A nanobody against a transposase-like protein from Petrotoga sibirica

A phenylalanine, set among leucines and methionines, marks a mostly helical site on a transposase-like protein from Petrotoga sibirica. The binder is a nanobody, numbered sequentially along its chain. Nothing here is measured: structures and effects on binding are all model predictions.

Target, possibly one domain of the protein: MPKRRFTPEEKMNIVLEGLRGDIKKAEICRQYNIYPSDLQRWTDQFMNGGLEGLKANGNKPKEDPRIKELEDQVKKLEKTIVDLSIENQILKKKWTRPVRLS

Starting nanobody: EVQLVESGGGLVQAGGSLRLSCAASGSISGALFLGWYRQAPGKQRVVVASISRDGRTAYSNSVKGRFTISRDNAKNTVYLQMNSLKPEDTAVYYCWLVDSSRQAYWGQGTQVTVSS

Structure prediction before any mutation:
Amino acid sequence: MPKRRFTPEEKMNIVLEGLRGDIKKAEICRQYNIYPSDLQRWTDQFMNGGLEGLKANGNKPKEDPRIKELEDQVKKLEKTIVDLSIENQILKKKWTRPVRLS
Amino acid sequence: EVQLVESGGGLVQAGGSLRLSCAASGSISGALFLGWYRQAPGKQRVVVASISRDGRTAYSNSVKGRFTISRDNAKNTVYLQMNSLKPEDTAVYYCWLVDSSRQAYWGQGTQVTVSS
Repeated sequence: MPKRRFTPEEKMNIVLEGLRGDIKKAEICRQYNIYPSDLQRWTDQFMNGGLEGLKANGNKPKEDPRIKELEDQVKKLEKTIVDLSIENQILKKKWTRPVRLS
Repeated sequence: EVQLVESGGGLVQAGGSLRLSCAASGSISGALFLGWYRQAPGKQRVVVASISRDGRTAYSNSVKGRFTISRDNAKNTVYLQMNSLKPEDTAVYYCWLVDSSRQAYWGQGTQVTVSS
């Protein structure tokens, strides 16, 4: 959970900044004081329903020790996947730009 | 890579209207989302409107009923019709696009100034 509440409009702005890739997602998370899993969750919500998708709270985790442990594992893996996916997109964007010898 | 160029900004009196245009360098028919956001000096960016690939629109509460987003896929252009403008609408307006690879783009923006 992020330390403060964000409006859907704020979440969408943060998501778009992350999808653009001009600023590292880790720095975005630092600036807004959010976890990478928060940014990933908001990105998924946006992709499913745009601004309206960001008004949803998503699925609430149920209280079960095994579920929480698995969610923590998933959270760590999601952070890694998000970081790698974004770095790949940034590198792919740089490498798919026209190569200019001059 | 998609380049976006906004136009149509300017100075207008309160109560007036403007139409912003956003020309894309490539086809927008495959884009997952298109939209507009704005940023006033010293403020955070605020999403204004979005339109999905299948034409569904959404608006922030501050502009609902006054602004209309539309798209023309044949011209690769997104529009924002702004009616009943207020001084608080004064900002730089940016067009944005999210492509099918989840890559976002936005342009350099166009200044809209609403005088009282």

At the outset, the nanobody's Phe33, Trp96, Val98 and Trp106 together cover the target's Met12, Leu16, Leu19, Phe46 and Met47. Each candidate is compared with the parent sequence, the best design so far. Swapped residues always belong to the nanobody, and the partners they touch belong to the target.

The first candidate changes serine 100 to histidine in CDR3, where the serine has no steady partner. Predicted affinity is about the same, and the swap is dropped. Histidine finds no lasting contact either.

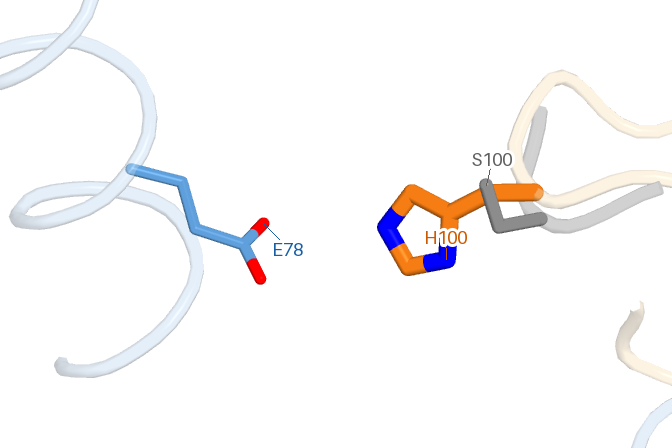
Serine 100 to histidine near Glu78, with the old side chain gray, the new one orange and target residues blue. The close-ups each come from a single predicted structure, whose polar contacts are dashed; the description keeps to bonds found in a majority of the models.

Next comes phenylalanine 33 to glutamine in CDR1, replacing a ring that lies against Phe46, Gly49 and Gly50. Predicted affinity holds roughly level, so the parent sequence stays. Glutamine keeps only Phe46, but new hydrogen bonds from the nanobody's Arg45 to Asn13 and its Ser50 to Leu51 may compensate.

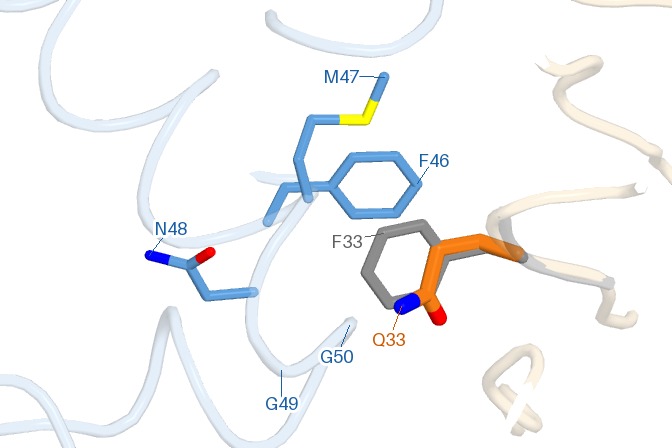
Phenylalanine 33 to glutamine beside Phe46, Met47 and Gly50, with the old binder laid onto the new pose.

Alanine 104 to phenylalanine alters a CDR3 residue that nestles against Leu19 and Arg20 and shares a backbone hydrogen bond with Leu19. This candidate is predicted to bind more weakly and is discarded. It has no reliable pose; perhaps the ring cannot fit where the backbones come so close.

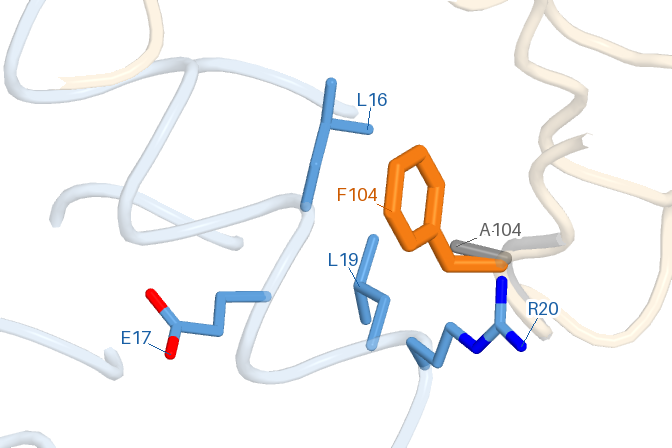
Alanine 104 to phenylalanine near Leu19 and Arg20, overlaid on the earlier pose.

Tyrosine 59 to phenylalanine removes a hydroxyl from a CDR2 residue that only grazes Leu51. Predicted affinity hardly moves, and tyrosine stays. Phe59 makes a backbone hydrogen bond to Lys55, with no evident benefit.

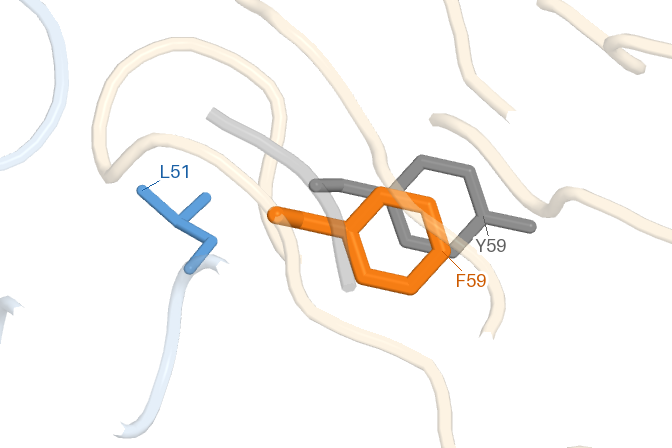
Tyrosine 59 to phenylalanine beside Leu51.

In CDR3, arginine 102 to tyrosine replaces a side chain resting on Met47. Predicted affinity is lower, so arginine is retained. The model cannot place this candidate with confidence, leaving open whether charge or flexibility is missed.

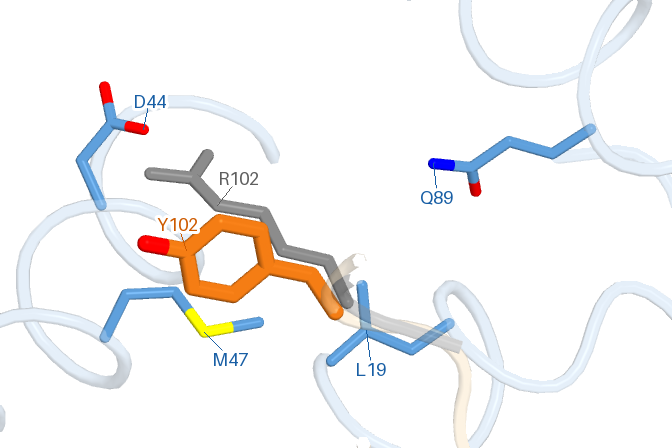
Arginine 102 to tyrosine near Asp44 and Met47, overlaid on the earlier pose.

Phenylalanine 33 to tyrosine comes paired with alanine 104 to valine, altering the contacts at Phe46, Gly49 and Gly50 and at Leu19 and Arg20. The pair is predicted to bind more weakly and is set aside. No dependable pose emerges. Both swaps add bulk, but neither can be singled out.

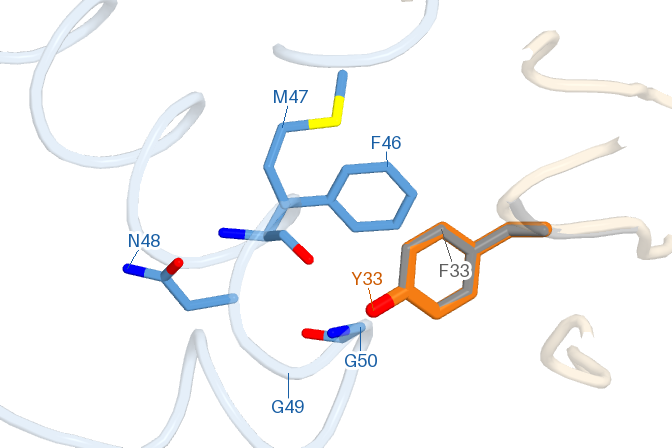
Phenylalanine 33 to tyrosine near Phe46, Gly49 and Gly50, overlaid on the earlier pose.

Arginine 102 to asparagine puts a short amide in place of the long side chain on Met47. Predicted affinity is lower, and the parent sequence stands. The pose is uncertain, but with tyrosine also faring poorly, arginine's combination of reach and charge may be what matters.

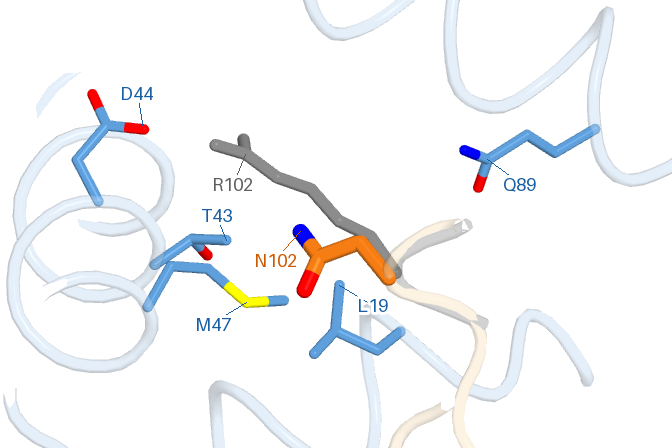
Arginine 102 to asparagine near Thr43, Asp44 and Met47, overlaid on the earlier pose.

Alanine 104 to serine adds just a hydroxyl at the contact with Leu19 and Arg20. The candidate is predicted to bind more weakly and is not kept. Again there is no trustworthy pose. Taken with the larger replacements, this suggests a spot that needs something both small and nonpolar.

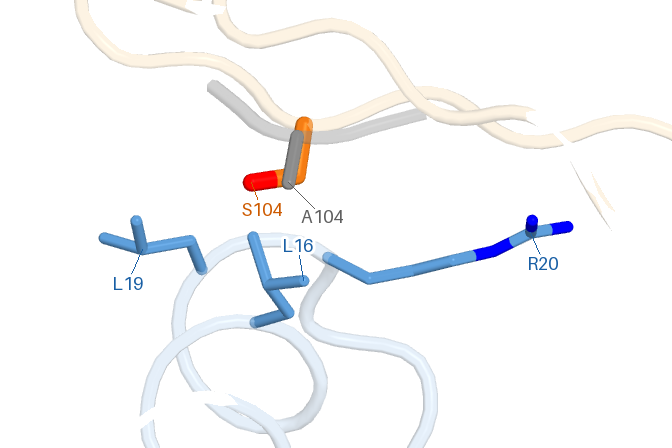
Alanine 104 to serine near Leu16, Leu19 and Arg20, overlaid on the earlier pose.

Leucine 32 to isoleucine and phenylalanine 33 to leucine arrive together in CDR1, where Leu32 skims Met47 and Phe33 covers Phe46, Gly49 and Gly50. Predicted affinity is lower, and both are dropped. Without a credible pose, contacts cannot explain the loss or assign it to either swap.

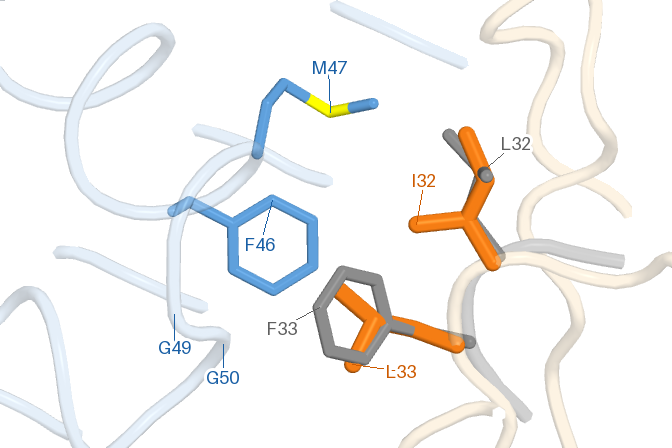
Leucine 32 to isoleucine and phenylalanine 33 to leucine near Phe46, Met47, Gly49 and Gly50.

Leucine 32 to glutamine makes the residue that brushes Met47 polar. This candidate is predicted to bind far more tightly and becomes the parent sequence. Gln32 packs against Met47 and hydrogen-bonds to its backbone. The likely advantage is that glutamine offers both a short hydrocarbon stem and an amide tip, whereas leucine and isoleucine side chains cannot hydrogen-bond.

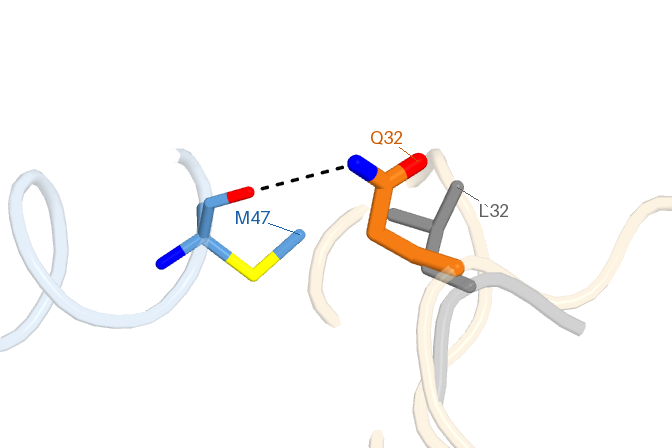
Leucine 32 to glutamine beside Met47.

Alanine 58 to serine changes a CDR2 residue that leans on Leu51. Predicted affinity is essentially unchanged, so alanine remains. Serine exchanges that nonpolar contact for a hydrogen bond to Glu52, apparently an even trade.

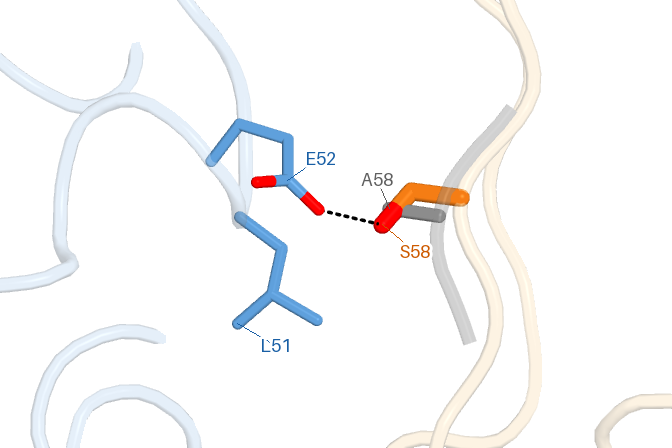
Alanine 58 to serine beside Leu51 and Glu52.

The next candidate combines serine 50 to asparagine in CDR2 with aspartate 99 to phenylalanine in CDR3. The old residues only just reach Met12 and Met47, respectively. Predicted affinity is higher, and both swaps enter the parent sequence. Asn50 presses on Met12 and hydrogen-bonds to the Leu51 backbone, while Phe99 remains marginal. The nanobody's Arg102 gains Thr43, although its Gln103 and Ala104 lose their hydrogen bonds to the backbone at Leu19 and Arg20. Asparagine has the more visible role, but neither swap is tested alone, so the credit cannot be divided.

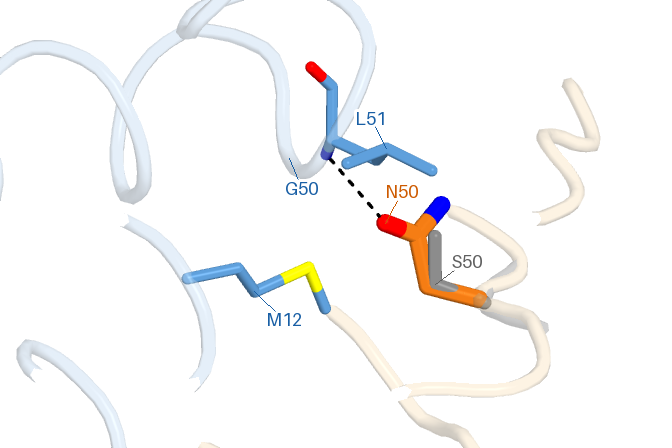
Serine 50 to asparagine near the target's Met12, Gly50 and Leu51, with the old binder laid onto the new pose.

Phenylalanine 33 to glutamine returns, with the ring now lying across Phe46, Met47, Gly49 and Gly50. The candidate is predicted to bind more tightly and takes over as the parent sequence. Gln33 still touches Phe46 and hydrogen-bonds to the backbones of Phe46 and Met47, while the nanobody's Asn50 settles against the target's Gly50. The same swap was neutral earlier, so the intervening changes probably position the amide to reach backbone groups at the end of this helix.

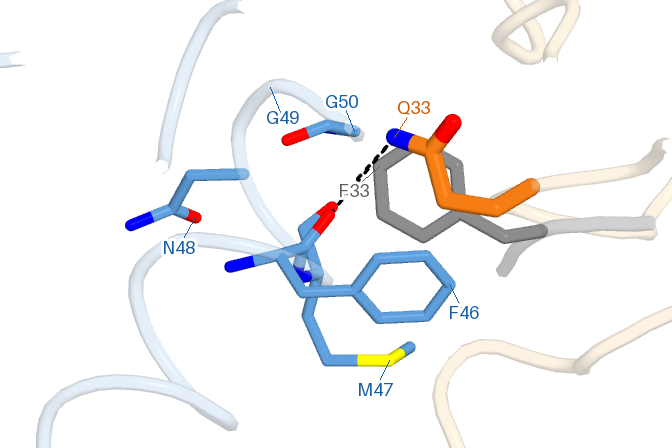
Phenylalanine 33 to glutamine beside Phe46, Met47, Gly49 and Gly50.

Glycine 30 to asparagine adds a side chain where CDR1 has only a glancing contact with Glu78. Predicted affinity is much the same, and glycine is kept. Asn30 holds no steady contact, suggesting a peripheral position.

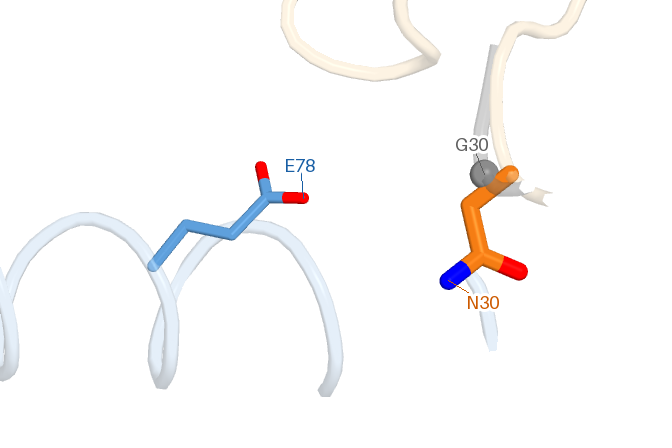
Glycine 30 to asparagine near Glu78.

Arginine 53 to lysine in CDR2 is coupled with arginine 102 to isoleucine. Arg53 forms a salt bridge with Glu78. Arg102 by now forms one with Asp44 and lies along Thr43 and Met47, though close to the like-charged Lys75. Predicted affinity is far lower, and the candidate is rejected. Its pose cannot be established. Isoleucine cannot make a salt bridge, and a loss fits the earlier swaps at 102, but the shorter lysine at 53 may also contribute.

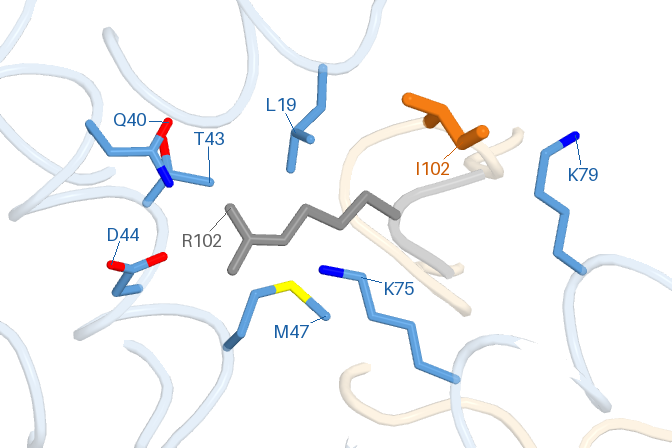
Arginine 102 to isoleucine near Thr43, Asp44, Met47 and Lys75, overlaid on the earlier pose.

Asparagine 50 to proline replaces a residue that touches Met12 and Gly50 and hydrogen-bonds to the Leu51 backbone. This candidate is predicted to bind more weakly, so asparagine stays. Proline retains only Met12. The nanobody's Val47 gains Glu9 and Asn13, but its Val98 loses Phe46 and its Ser100 loses a hydrogen bond to Glu78. Proline has no hydrogen-bond donor and constrains the backbone, either of which could account for the shift.

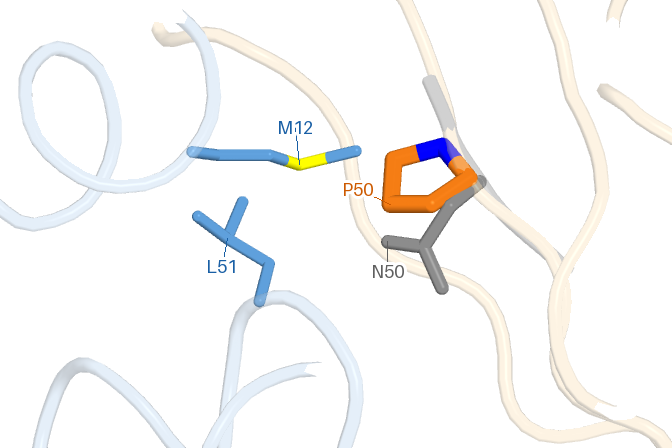
Asparagine 50 to proline near Met12 and Leu51, with the old binder laid onto the new pose.

Serine 100 to tryptophan enlarges a residue that now hydrogen-bonds to Glu78 through both backbone and side chain. Predicted affinity is about level, and the parent sequence is unchanged. Trp100 rests on Met47 instead, and the nanobody's Arg102 picks up Leu19, so added packing plausibly offsets the lost bonds.

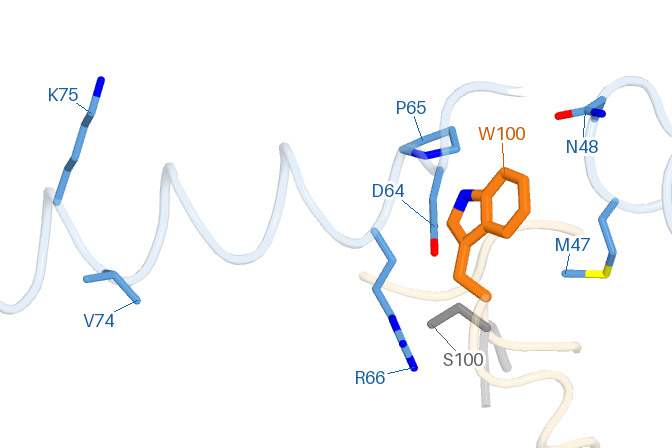
Serine 100 to tryptophan near Met47, Asn48, Val74 and Lys75.

The best design overall carries Gln32, Gln33, Asn50 and Phe99. It is predicted to bind far more tightly than the starting nanobody, although its modelled interface is only moderately certain.

Final nanobody: EVQLVESGGGLVQAGGSLRLSCAASGSISGAQQLGWYRQAPGKQRVVVANISRDGRTAYSNSVKGRFTISRDNAKNTVYLQMNSLKPEDTAVYYCWLVFSSRQAYWGQGTQVTVSS

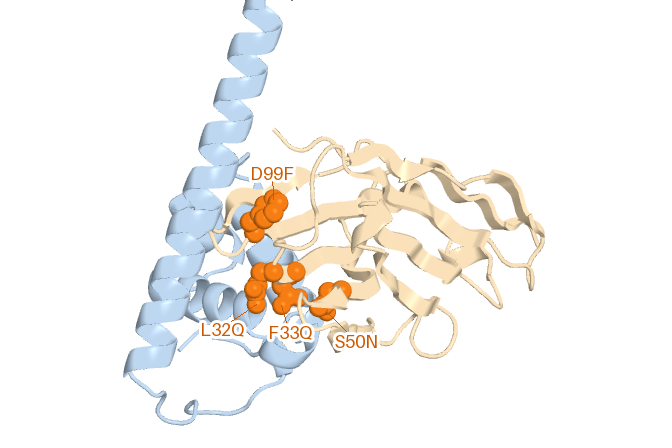
The final complex, target pale blue and nanobody pale orange, with side chains that differ from the start as orange spheres.

For this target, the predictions favor a nonpolar core edged with amides that reach the target's backbone. The nanobody's Trp96, Val98 and Trp106, never varied here, cover the target's Met12, Leu16, Leu19, Phe46 and Met47. Around them, glutamine at 32 bonds to the target's Met47, asparagine at 50 to its Leu51, and glutamine at 33 to its Phe46 and Met47, the last helping only in the later background.

The predictions also favor keeping alanine at 104 against the target's Leu19, arginine at 102 toward its Asp44 and, less certainly, arginine at 53 toward its Glu78. Nanobody positions 30, 58, 59 and 100 tolerate the swaps tried without gaining from them. The changes to avoid are added bulk or polarity at 104, an uncharged residue at 102 and proline at 50.